Student: The target is an Abi family protein from Lactobacillus, possibly a single domain of it: MEHHLSYEEQLLFFKERGMQGIEPDTADFEKQLNTLKIIGYYKLKQYSYTFWNRKSLKYEEIQFNDLVKRYYRDQQLKQEIFQAIGDIETALNNEISYILGKKDPYLYLDFKHGVKVKGEINI

The starting design is a 70-residue minibinder: SELLEILRDLQDEAEALERRIQREFEENNVSDATREEIESEVDSLKAYLADEVEKEEAKERRRERRRRRR

Modelled complex:
Amino acid sequence: MEHHLSYEEQLLFFKERGMQGIEPDTADFEKQLNTLKIIGYYKLKQYSYTFWNRKSLKYEEIQFNDLVKRYYRDQQLKQEIFQAIGDIETALNNEISYILGKKDPYLYLDFKHGVKVKGEINI
Amino acid sequence: SELLEILRDLQDEAEALERRIQREFEENNVSDATREEIESEVDSLKAYLADEVEKEEAKERRRERRRRRR
């Protein structure tokens, strides 16, 4: 259990556990500290699980900068896919409103679980 | 009904999206963390559409029963 670690301590914790490409007193190290501030330690840890060896208690064959690239690539893909899901939900909301408007033009609808008449997506 | 047809078309779109997503996961070696997040959202969408289809099908069954004379 760790109550509070500085960003430097967090980054060195990855290094201590075998993550490659982390060298203090380099320009790259300062960029990595900024990355931790932006993404967060626990989010990067979540993305690192694939490289964790439970027997050795060390990371295997992973550079910190490559972990970061993987995170950002996945974020871009996730955003694209969530947009596609939102388009389906918007289409559903629009068609339901249209059909109900034909039957009762003064009817207002508010659907739970990601369909709203006002176009707000429930996430 | 018109609503049921739309709901089924949207189910087809959600299934197509799921197939596209699986291809993207394979082609991009997507992390398990990201796969879980995306799959959770897709599963939620599919479940919602399936529930709406069932509700509308039940309404049509009630309409069919009312058309019969008793």
């Amino acid at each position: 259990m760790e109550h509070h670690l500085s960003y430097e301590e967090q980054l060195l914790f990855f290094k201590e556990r075998g993550m490659q490409g982390i060298e203090p007193d380099t320009a790259d190290f300062e960029k990595q500290l900024n990355t931790l501030k932006i993404i967060g330690y626990y989010k990067l840890k979540q993305y690192s699980y694939t490289f964790w060896n439970r027997k050795s208690l060390k990371y295997e064959e992973i550079q910190f900068n490559d972990l970061v690239k993987r995170y950002y690539r996945d974020q871009q893909l996730k955003q694209e896919i969530f947009q596609a899901i939102g388009d389906i939900e918007t289409a559903l909301n629009n068609e339901i409103s249209y059909i109900l408007g034909k039957k009762d033009p003064y009817l207002y609808l508010d659907f739970k679980h990601g369909v709203k008449v006002k176009g707000e997506i429930n996430i | 009904s018109e609503l049921l047809e739309i709901l089924r078309d949207l189910q087809d779109e959600a299934e197509a999206l799921e197939r596209r997503i699986q291809r993207e996961f394979e082609e991009n070696n997507v992390s398990d963390a990201t796969r879980e997040e995306i799959e959770s959202e897709v599963d939620s969408l599919k479940a919602y559409l399936a529930d709406e289809v069932e509700k509308e099908e039940a309404k049509e069954r009630r309409r069919e029963r009312r058309r019969r004379r008793r």

Where do they meet?

Tutor: The binder's two helices lie along a helical target surface, with hydrophobic I81, F82, I85, I88 and L92 among charged residues such as K78 and E95. The binder's connecting loop sits by target Y47, R73 and D74. Every structure and change in binding described here is computed rather than measured.

Student: What does E2->Y + L10->M + E13->D do in the binder's first helix?

Tutor: It is predicted to be damaging. Y2 trades a salt bridge with target K102 for contact with I99, M10 adds target A91, and the shorter D13 only grazes target I88. The start remains the working design.

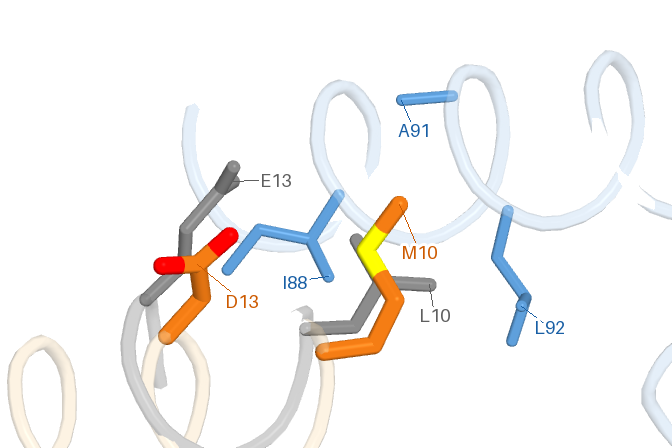
L10->M and E13->D beside target I88, A91 and L92, with old side chains gray, new ones orange and target residues blue. The close-ups each come from a single predicted structure, whose polar contacts are dashed; the text goes by what most predictions agree on, which may be fewer bonds.

Student: And E41->Y, in the second helix?

Tutor: This is also predicted to be damaging. The side chain shifts from target F82 to I85, and the ring apparently does not make up for what glutamate provides.

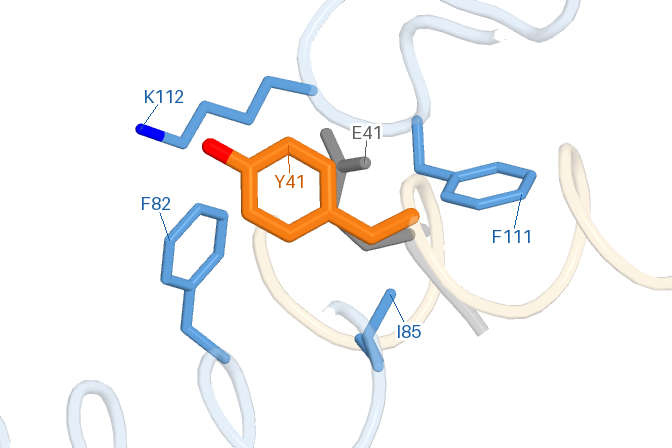
E41->Y with target F82, I85, F111 and K112.

Student: What about L10->Y?

Tutor: It is predicted to be advantageous and enters the working design. Leucine rests on target L92, while tyrosine also reaches I88, A91 and E95, hydrogen-bonding to the last. A ring tipped with a hydroxyl probably suits this hydrophobic patch with its acidic edge.

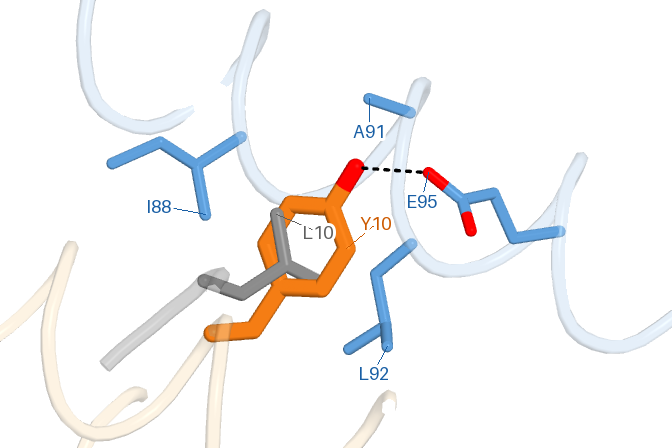
L10->Y with target I88, A91, L92 and E95.

Student: How does E37->V fare in the second helix?

Tutor: The prediction is that it is damaging. Valine touches target F82 but gives up salt bridges to K43 and K78, suggesting that charge pairing matters more here.

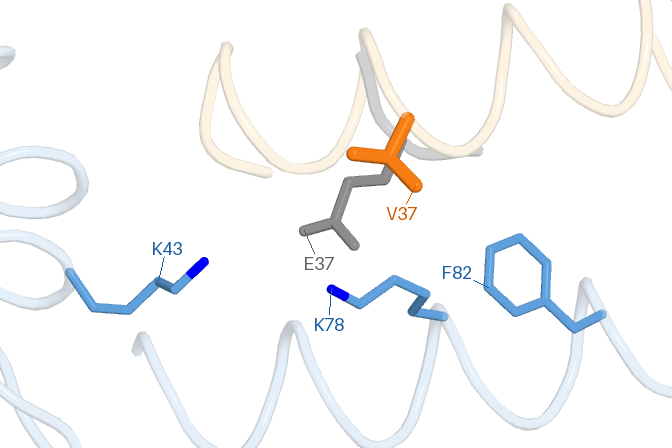
E37->V with target K43, K78 and F82.

Student: And L3->F + E37->Q + E41->R, across both helices?

Tutor: Together they are predicted to be damaging. F3 settles against target I96, and R41 adds target I85 and a salt bridge to E89. Neutral Q37 hydrogen-bonds to target K78 but loses the salt bridges, a plausible cost that this design does not isolate.

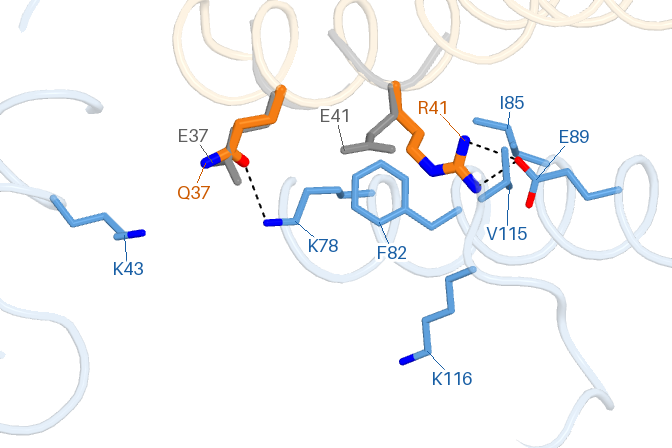
E41->R and E37->Q with target K43, K78, F82, I85 and E89.

Student: What happens in the loop with S31->D?

Tutor: It is predicted to be tolerated, with no real change, and is not kept. Serine's side-chain hydrogen bonds to target Y47 and D74 disappear. Packing against Y47 and the backbone hydrogen bond to D74 survive, and may be enough.

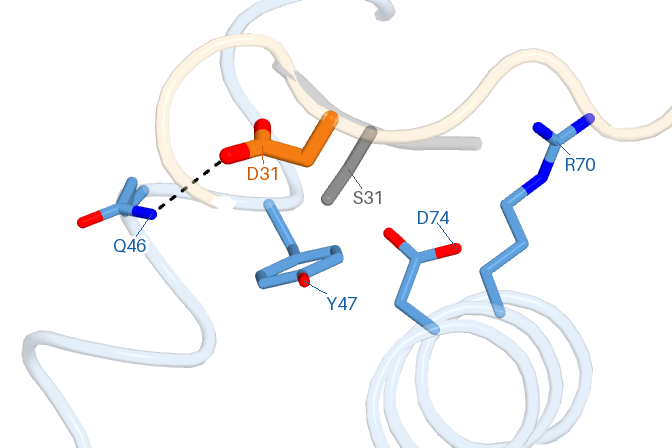
S31->D with target Q46, Y47, R70 and D74.

Student: And S31->D + E41->R + E60->V?

Tutor: This too is predicted to be tolerated, leaving the working design unchanged. D31 behaves as before, R41 again pairs with target E89, and position 60, far along the second helix, makes no lasting contact. A new salt bridge does not guarantee a gain.

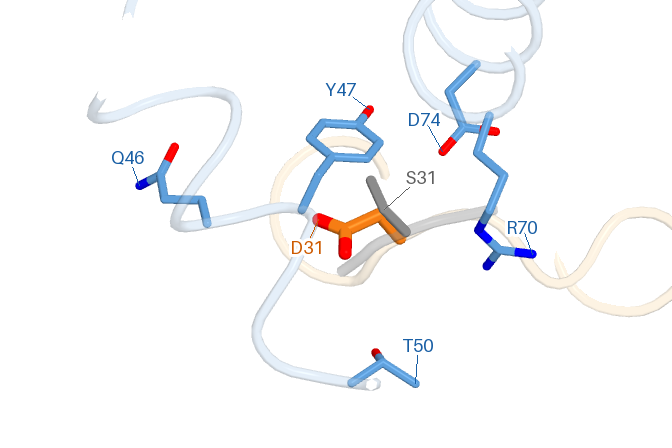
S31->D with target Q46, Y47, T50, R70 and D74.

Student: What about I6->V in the first helix?

Tutor: Valine is predicted to be tolerated but is not adopted. Though smaller, it still lies against target E95 and I99.

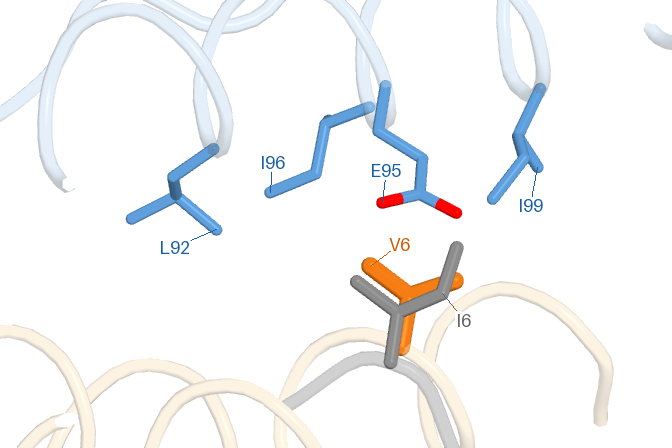
I6->V with target L92, E95, I96 and I99.

Student: And I6->L + E13->K + E24->R, along that helix?

Tutor: The set is predicted to be tolerated, without benefit, so it is left behind. L6 adds target L92 and I96, and R24 pairs with target E80. Binder K13 and L45 both lose touch with target I88, perhaps offsetting those gains.

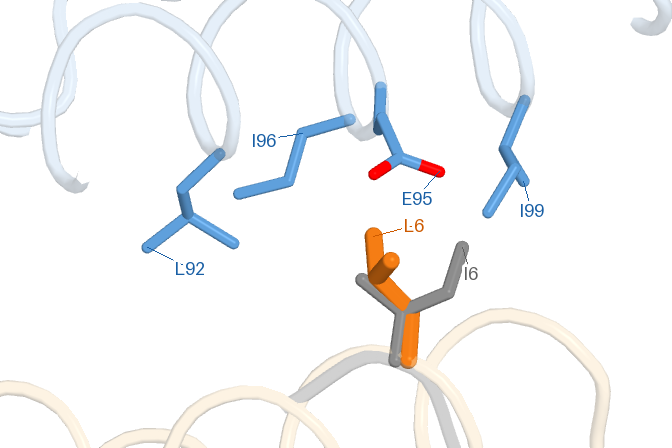
I6->L with target L92, E95, I96 and I99.

Student: What of V30->K + S31->V + I38->L, in the loop and second helix?

Tutor: It is predicted to be severely damaging. L38 adds target F82, but K30 finds no stable partner, V31 loses the hydrogen bonds to target Y47 and D74, and the loop backbone releases target R70 and R73. A dislodged loop is the likely cause.

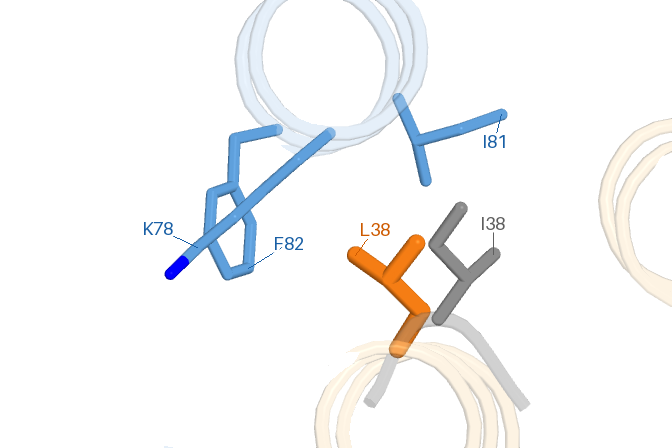
I38->L with target K78, I81 and F82.

Student: And Y10->L + A33->E + E64->R?

Tutor: Again the predicted damage is large. L10 gives up target A91 and E95. In the second helix, E33 loosens contact with target Y47, while position 64 stays off the interface. Losing tyrosine probably contributes, given its earlier effect alone.

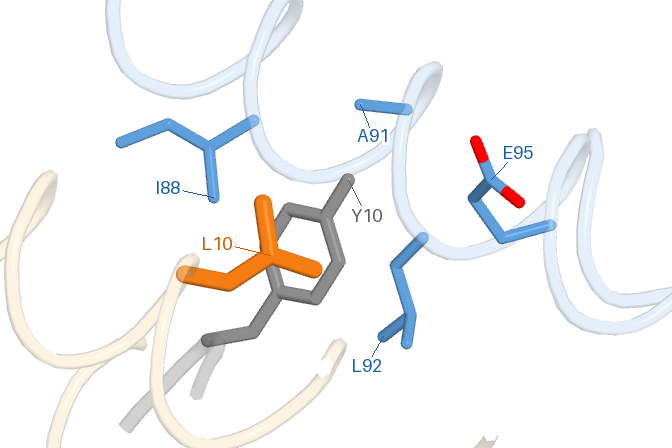
Y10->L with target I88, A91, L92 and E95.

Student: How about V30->N + I38->E + Y48->V?

Tutor: That design is predicted to be damaging. N30 hydrogen-bonds to target D74, but in the second helix E38 loses target I81, and V48 leaves target L92 for V117. Reduced hydrophobic cover may outweigh the new bond.

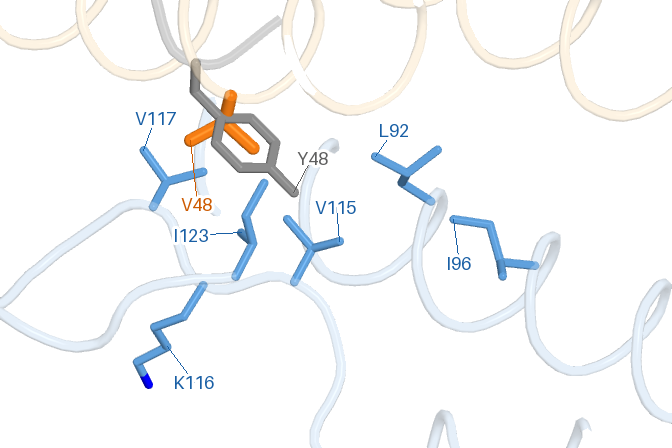
Y48->V with target L92, I96, V115 and V117.

Student: And E13->Q + V30->Y + V42->R?

Tutor: This combination is predicted to be advantageous, and all three substitutions join the working design. Y30 lies against target R73, D74 and L77, which valine only brushes, and binder R20 gains a salt bridge to target E80. Positions 13 and 42 still just skim target I88 and I85, respectively, so the ring is the likeliest contributor, though it is not tested alone.

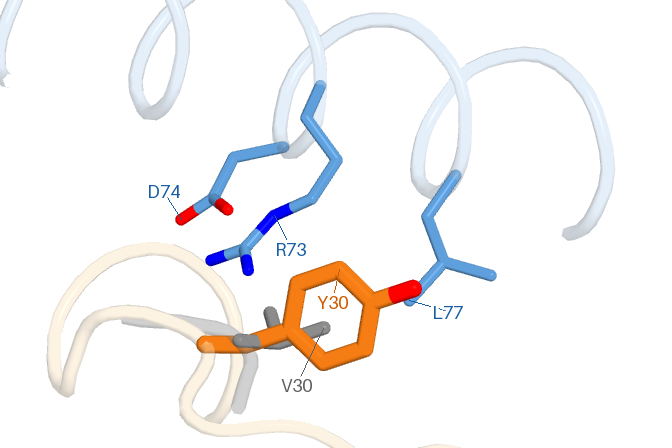
V30->Y with target R73, D74 and L77.

Student: What does E24->K + N29->D + S31->D do around the loop?

Tutor: It is predicted to be advantageous and is carried forward whole. D29 adds a salt bridge and a backbone hydrogen bond to target R70. K24 stays on target L77, and D31 keeps its backbone bond to target D74. Since S31->D alone changes little in the earlier design, the new charge pair is a reasonable, unproven explanation.

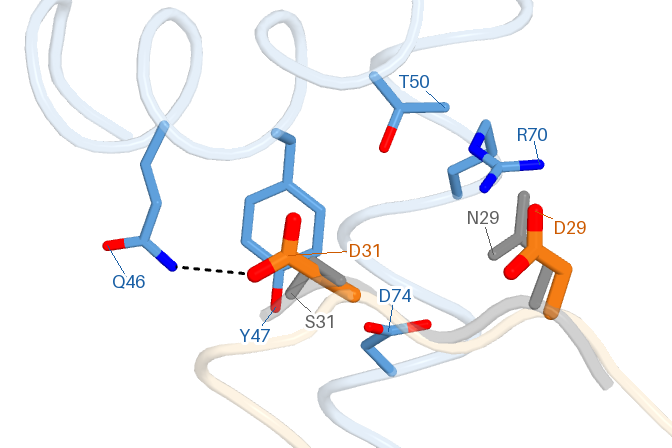
S31->D and N29->D with target Q46, Y47, T50, R70 and D74.

Student: And Y10->I + R20->E + Y30->V?

Tutor: These are predicted to be damaging. I10 retains only target L92, V30 only target D74, and E20 cannot pair with the likewise acidic target E80. Their shares of the loss cannot be separated.

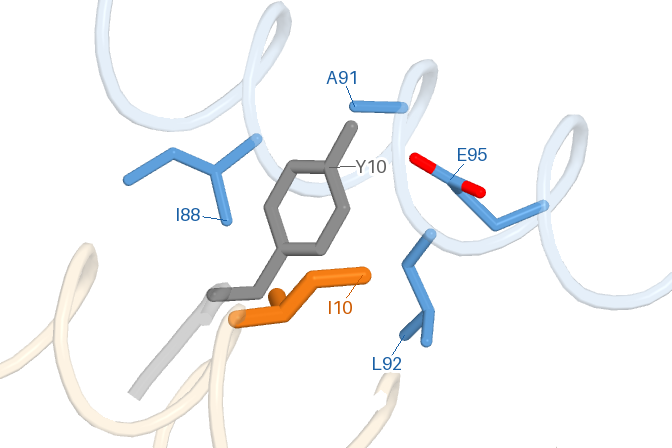
Y10->I with target I88, A91, L92 and E95.

Student: What about I6->D + K24->F + L45->Y?

Tutor: It is predicted to be severely damaging. No reliable binding arrangement emerges, so new contacts cannot explain it. In the working design, I6 meets target E95 and I99, K24 meets target L77, and L45 meets target I85 and I88. An acid near E95 or a bulky ring at binder position 45 might be unwelcome, but that is conjecture.

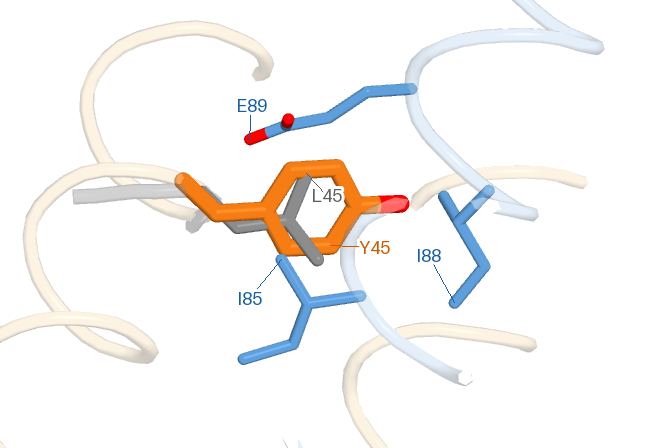
L45->Y, laid onto the earlier design's pose, with target I85, I88 and E89.

Student: Which design is best overall?

Tutor: The one carrying L10->Y + E13->Q + E24->K + N29->D + V30->Y + S31->D + V42->R. It has a confidently modelled interface and is predicted to bind far better than the start: SELLEILRDYQDQAEALERRIQRKFEENDYDDATREEIESERDSLKAYLADEVEKEEAKERRRERRRRRR

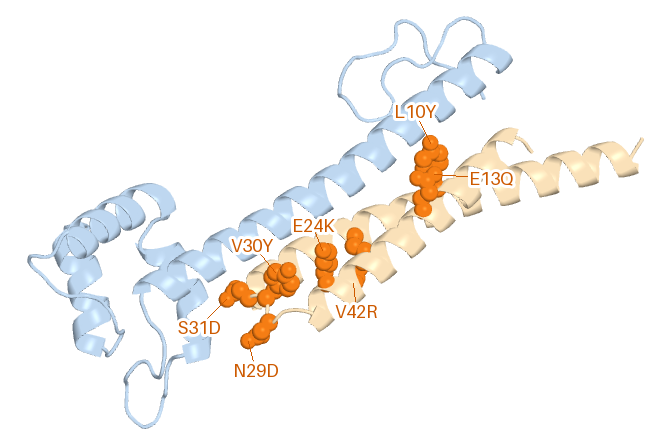
The whole final complex, with the target pale blue, the binder pale orange and side chains that differ from the start as orange spheres.

Student: So what does this target want from a binder?

Tutor: The predictions favor hydrophobic side chains at binder positions 6, 17, 21, 38, 45 and 48, covering the target from L77 to I99. Single substitutions give the clearest support to tyrosine at 10, spanning target L92 and E95, and glutamate at 37, facing target K78. Combined substitutions suggest an aromatic ring at 30, an acid at 29 for target R70, and arginine at 20 for target E80. Either serine or aspartate at 31 preserves the backbone bond to target D74.

The predictions disfavor removing the charge at 37 or placing tyrosine at 41. Less directly, they argue against shrinking the rings at 10, 30 and 48, putting acids at 6 or 38, and disturbing the loop's backbone hydrogen bonds.